User: The target is a DUF2185 domain-containing protein from Bacteroidota, possibly a single domain of it: MEFKFRDTKDKAVFTCNHVLKDGHPVLSVTHDSDGDWQFLCGKNSHTEEDAKIISLENAVALDPTVNQLFEMPVGVRAERKAIGEKWNPFRIG

The starting design is a 63-residue minibinder: RSFEEKVKEVIAEVEEIFKKYGLIFSPEEEEFIRNQLNKESMEEVKEFLEYFAEKWARMRRNR

Computed backbone of the complex, before any changes:
Amino acid sequence: MEFKFRDTKDKAVFTCNHVLKDGHPVLSVTHDSDGDWQFLCGKNSHTEEDAKIISLENAVALDPTVNQLFEMPVGVRAERKAIGEKWNPFRIG
Amino acid sequence: RSFEEKVKEVIAEVEEIFKKYGLIFSPEEEEFIRNQLNKESMEEVKEFLEYFAEKWARMRRNR
Repeated sequence: MEFKFRDTKDKAVFTCNHVLKDGHPVLSVTHDSDGDWQFLCGKNSHTEEDAKIISLENAVALDPTVNQLFEMPVGVRAERKAIGEKWNPFRIG
Repeated sequence: RSFEEKVKEVIAEVEEIFKKYGLIFSPEEEEFIRNQLNKESMEEVKEFLEYFAEKWARMRRNR
């Protein structure tokens, strides 16, 4: 499996149970101003039960199409409407 | 202190932190703790998990 990110494979990243447990595609990827990566299902809000921390390697294994965002700078979020669609990047904050 | 004693102490503290922020402590967090204690101090792991919990709560609540 390809791993394109510059970060270490064991870097802790944020995801949600919908992606991790339910097979929901990753629809929202954030590289926030703190340098953290978030791989979410794209819902507008999540409950406390949704919050999960996994390795970056696991996030890529769950959805390898996120490799397309390996150069996405901090302060940017990319969204798409469905798996296979184009990532739409925009600045946050 | 043994590795398992370190893990047990960190889990106990992180469970309290997660409760403070309304998060659920799960096997995924325990696995993260075990992996990180092989290469980071107990304090570094606890600080990161409190950081994680606070950040998730803020993202959910901050408007």

What does the site look like?

Advisor: Every structure and binding outcome here is computed, not measured. The target's strands offer a nonpolar patch around Ala12, Phe14 and Ile53, which the binder covers with Phe32 from helix 2 and Phe48, Phe52 and Trp56 from helix 3. Around it lie the target's acidic Asp10, Asp32, Asp34, Asp36 and Glu48, and its basic Lys21 and Lys52. Each variant is compared with the parent, meaning the best design so far.

User: What does Lys39 to Leu do?

Advisor: It is predicted to weaken binding. Lys39, on binder helix 2, forms a salt bridge with target Asp10, which uncharged leucine cannot do. That may be the cause, though the variant cannot be placed reliably on the target.

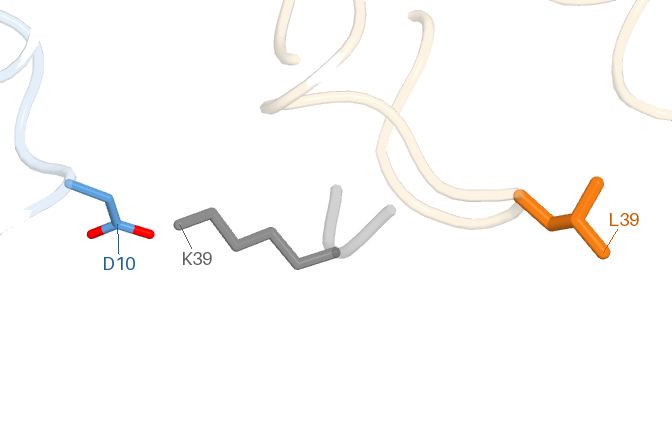
Lys39 to Leu near target Asp10, overlaid on the parent's pose, with the old side chain gray, the new one orange and the target blue. The close-ups each come from a single predicted structure, whose polar contacts are dashed; the text goes by what most predictions agree on, which may be fewer bonds.

User: And Lys39 to Glu?

Advisor: Predicted binding is again weaker, and the pose again uncertain. Glutamate would bring a negative charge toward target Asp10. Both substitutions remove the positive charge, which suggests that it matters, and Lys39 stays.

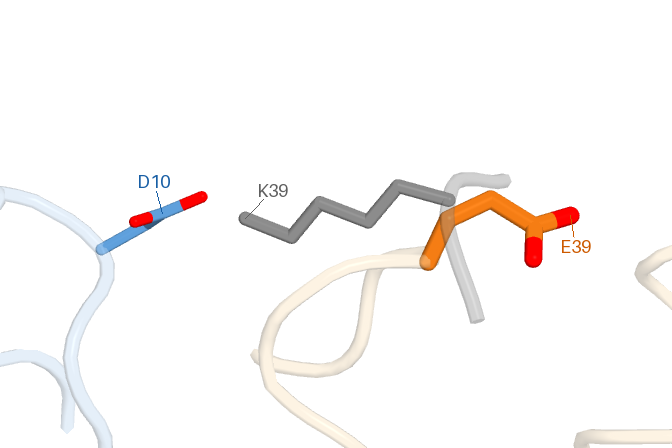
Lys39 to Glu beside target Asp10.

User: What about Arg63 to Gln, at the binder's C-terminus?

Advisor: Predicted binding is much stronger, and this variant becomes the parent. Arginine has no lasting partner, whereas glutamine rests against target Ser45 and hydrogen-bonds to the backbone of His46, probably securing the tail. Elsewhere, binder Leu23 gains contact with target Glu48 and Ala51, and binder Trp56 with target Thr15.

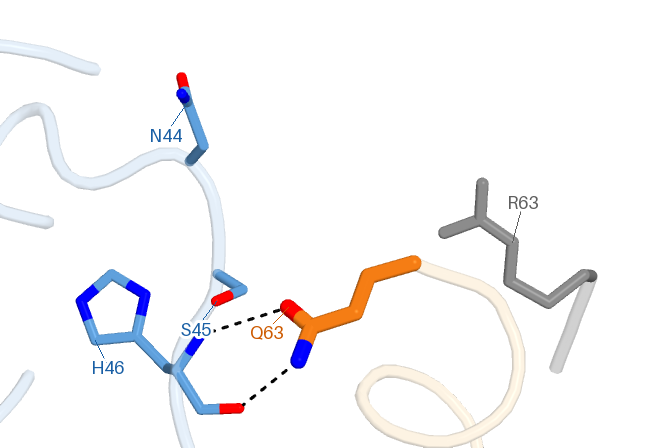
Arg63 to Gln near target Asn44, Ser45 and His46, with the old binder overlaid on the new pose.

User: How does Gln63 to Thr compare?

Advisor: It is predicted to weaken binding greatly. The contacts with target Ser45 and His46 disappear. Threonine is also polar, but probably too short to reach that loop.

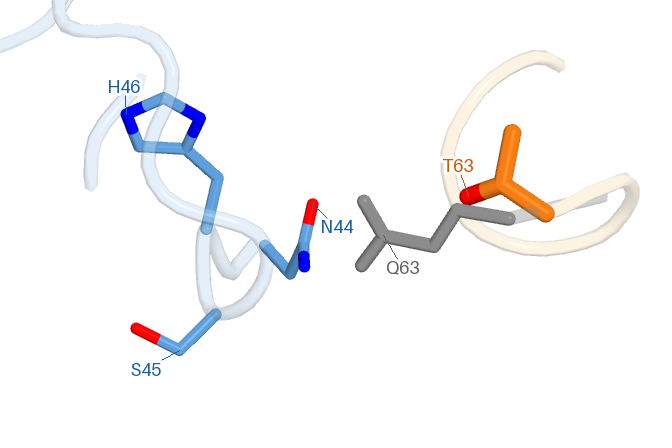
Gln63 to Thr with target Asn44, Ser45 and His46.

User: What happens with Glu28 to Tyr, on helix 2?

Advisor: Predicted binding is far weaker. Tyrosine lies against target Leu20 and Lys52 as glutamate does, but gives up the salt bridge to Lys21. Binder Ser26 also loses its hydrogen bond to target Lys52. Packing alone seems insufficient beside these lysines.

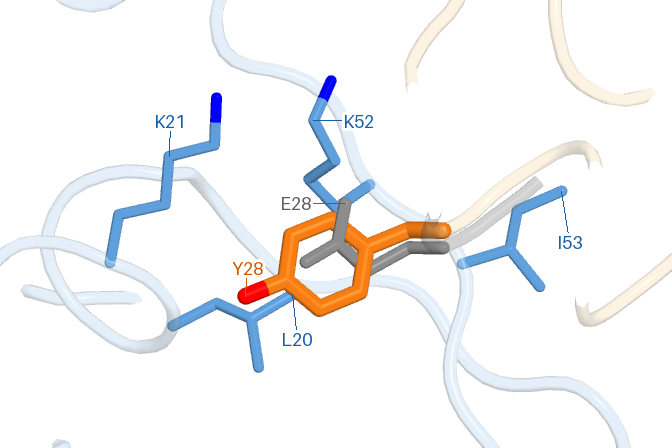
Glu28 to Tyr among target Leu20, Lys21, Lys52 and Ile53.

User: And Arg60 to Asn, on helix 3?

Advisor: This substitution is predicted to weaken binding. Arginine lies along target His46, Thr47 and Glu48. Asparagine hydrogen-bonds to the backbone of His46 and Thr47 but keeps the packing only at Thr47. Polar groups must shed water to pair up, so the new bonds may not repay the lost packing.

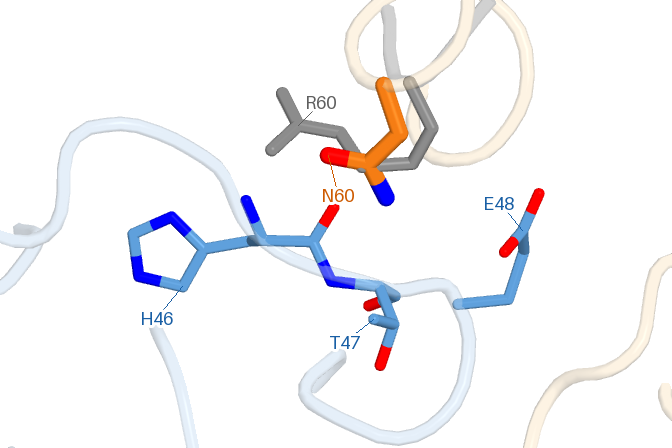
Arg60 to Asn beside target His46, Thr47 and Glu48.

User: What does Glu28 to Asn give?

Advisor: Much weaker predicted binding. Asparagine still touches target Lys52 and adds a hydrogen bond to the backbone of Ile53, but loses Leu20 and Lys21. Both neutral replacements forfeit the salt bridge, which points to the charge of Glu28 as important.

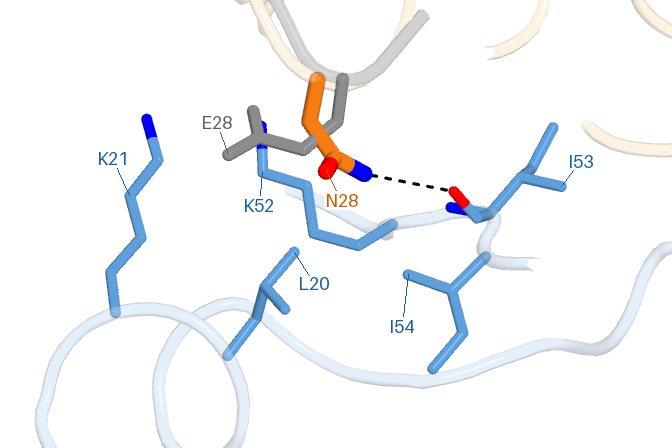
Glu28 to Asn with target Leu20, Lys21, Lys52, Ile53 and Ile54.

User: How about Lys55 to Tyr?

Advisor: Predicted binding is far weaker. From helix 3, Lys55 leans on target Phe14 and forms salt bridges with Asp32, Asp34 and Asp36. The variant has no dependable pose, but a neutral ring is presumably a poor match for that acidic cluster.

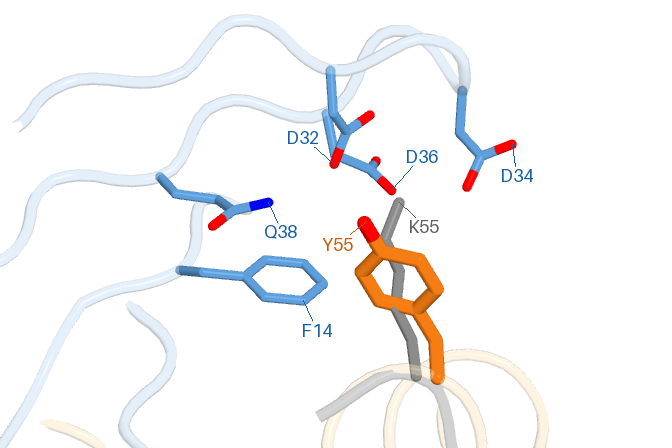
Lys55 to Tyr, overlaid on the parent's pose, near target Phe14, Asp32, Asp34 and Asp36.

User: And Leu49 to Ile, on the same helix?

Advisor: It is predicted to weaken binding sharply. Leucine sits against target Ile53, which isoleucine only grazes. Binder Leu23 loses target Ala51 and binder Trp56 loses target Thr15, although binder Arg58 gains a salt bridge to target Asp34. Isoleucine branches closer to the backbone, which may disturb the surrounding fit.

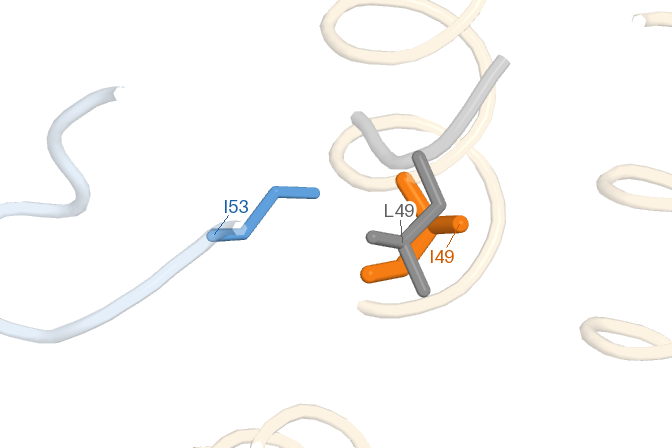
Leu49 to Ile beside target Ile53.

User: What does Arg60 to Val do?

Advisor: It is predicted to strengthen binding greatly, so Val60 joins Gln63 in the parent. Valine touches the same target residues as arginine: His46, Thr47 and Glu48. Binder Lys39 and Gln63 add packing against target Asp10 and His46 respectively, while binder Met59 loses target Phe14. These shifts do not clearly explain so large a gain. A compact nonpolar group may cover this stretch with less flexibility to lose than arginine and less polarity to bury than asparagine.

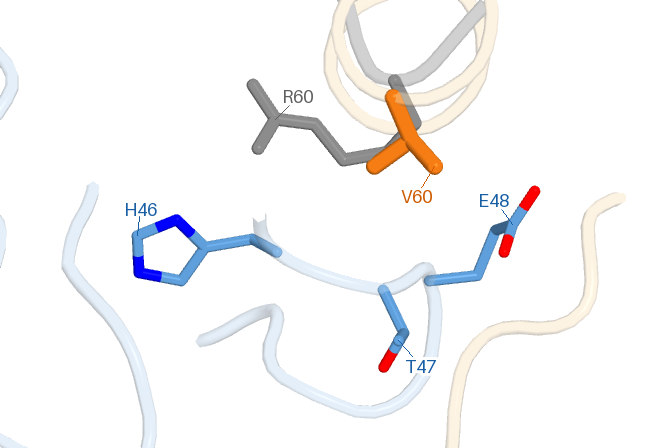
Arg60 to Val against target His46, Thr47 and Glu48.

User: What about Gln63 to Tyr?

Advisor: Predicted binding is weaker. Tyrosine only brushes target Arg77, abandoning the packing against Ser45 and His46 and the hydrogen bond to the His46 backbone. Of the residues tried here, only glutamine appears to fit that loop.

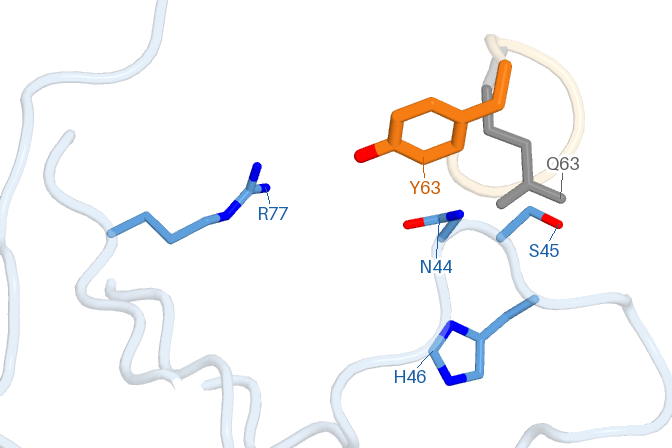
Gln63 to Tyr with target Asn44, Ser45, His46 and Arg77.

User: What if Phe48 to Leu and Phe52 to Met come together?

Advisor: Predicted binding is stronger, and both helix 3 substitutions pass into the parent. Leu48 keeps target Ala12 but lets go of Ile53. Met52 keeps target Phe14 and Ile53, and trades Ala51 and Lys52 for Ala12 and Val13.

The neighbors adjust too. Binder Phe18 reaches target Ile53, the backbone of binder Ile24 hydrogen-bonds to target Lys52, and binder Glu28 touches target Leu20. Meanwhile binder Leu23, Phe32 and Trp56 lose target Glu48, Ile53 and Thr15 respectively. Flexible nonpolar chains may settle onto the strands more easily than rigid rings, but neither substitution can be credited alone.

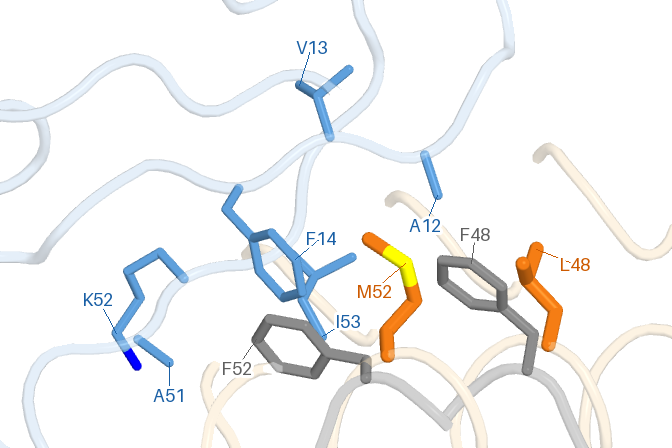
Phe48 to Leu and Phe52 to Met over target Ala12, Val13, Phe14, Ala51, Lys52 and Ile53.

User: How does Ala57 to Arg fare?

Advisor: Predicted binding is about the same, so the parent keeps alanine. On helix 3, Ala57 hardly reaches target Glu48. Arginine rests against it, and binder Gln63 adds packing with target His46, without evident benefit.

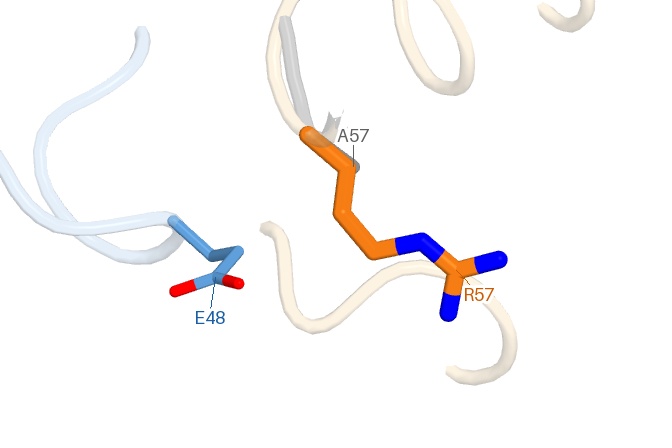
Ala57 to Arg beside target Glu48.

User: And Ala57 to Asn?

Advisor: It leaves predicted binding essentially unchanged and is not kept. Like alanine, asparagine just skims target Glu48, so this position seems to contribute little.

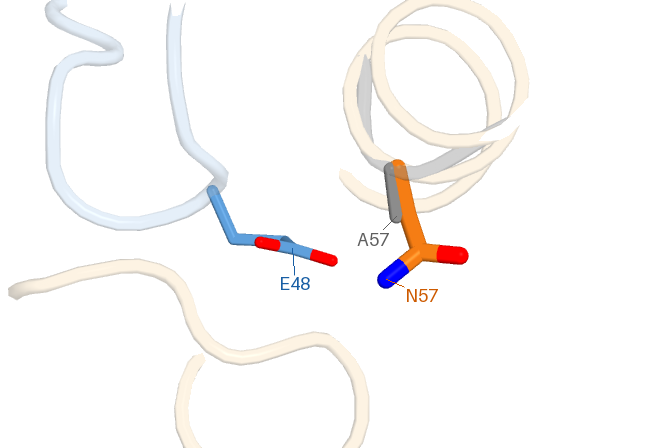
Ala57 to Asn beside target Glu48.

User: What does Val60 to Leu do?

Advisor: Predicted binding holds level, and valine stays. Leucine covers the same target His46, Thr47 and Glu48, with gains and losses nearby. For example, binder Trp56 gains a hydrogen bond to the backbone of target Lys52 but loses His46. Either aliphatic side chain seems to serve.

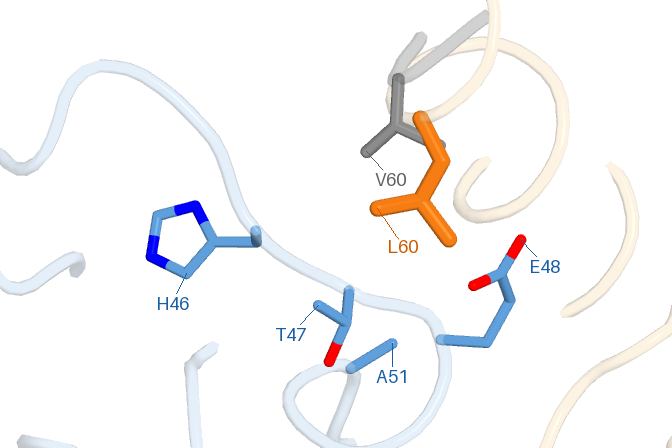
Val60 to Leu with target His46, Thr47, Glu48 and Ala51.

User: What about Glu29 to Ala, on helix 2?

Advisor: There is little change in predicted binding, and Glu29 remains. Its hydrogen bond to the backbone of target Ile53 vanishes in the variant, as does the one from binder Ile24 to target Lys52, while binder Gln63 gains packing with target His46. Those bonds may be worth little, or their loss may be offset.

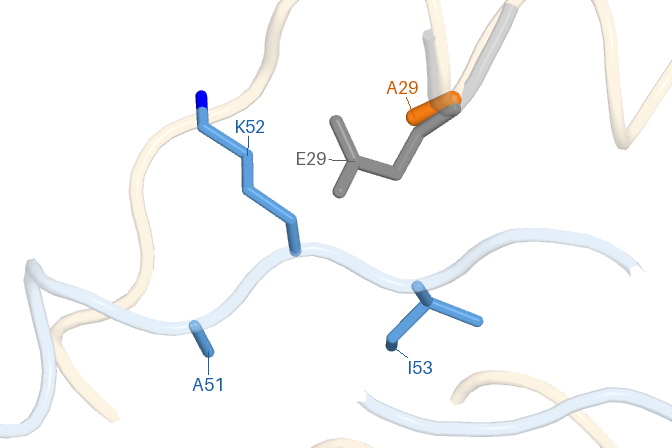
Glu29 to Ala near target Ala51, Lys52 and Ile53.

User: And Phe32 to Val?

Advisor: Predicted binding is similar, so the parent stands. Phenylalanine touches target Ala12, Ile54 and Ser55, whereas valine touches Ile53 and Ile54. Binder Glu28 gains target Ile54, and binder Leu48 loses target Ala12. A smaller nonpolar group apparently finds comparable packing.

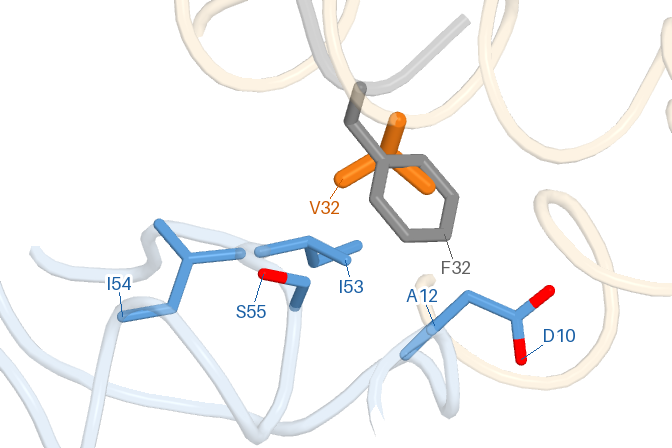
Phe32 to Val near target Ala12, Ile53, Ile54 and Ser55.

User: Which design is best overall?

Advisor: The one carrying Phe48 to Leu, Phe52 to Met, Arg60 to Val and Arg63 to Gln: RSFEEKVKEVIAEVEEIFKKYGLIFSPEEEEFIRNQLNKESMEEVKELLEYMAEKWARMVRNQ

Its predicted binding is much stronger than that of the starting design, and its interface is modelled with confidence.

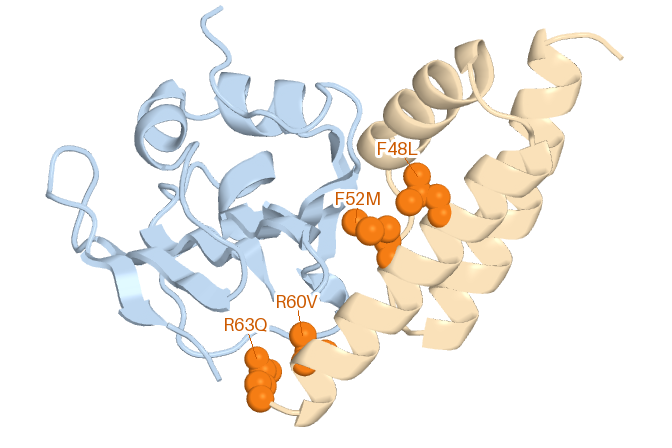
The final complex, with the target pale blue, the binder pale orange and side chains that differ from the start as orange spheres.

User: What does this target want from a binder?

Advisor: The predictions favor a nonpolar center over target Ala12, Phe14 and Ile53, with binder Leu48 and Met52 as a pair and leucine at 49. Binder Trp56 also packs broadly, though no variant tests it.

Around that center they favor matched charges: binder Lys39 at target Asp10, binder Lys55 at target Asp32, Asp34 and Asp36, and binder Glu28 at target Lys21. Along target Ser45 through Glu48, they favor valine or leucine at binder position 60 and a hydrogen-bonding glutamine at 63.

Binder positions 29, 32 and 57 tolerate the substitutions tried. The predictions argue against removing the matched charges, and against isoleucine at 49, arginine or asparagine at 60, and arginine, threonine or tyrosine at 63.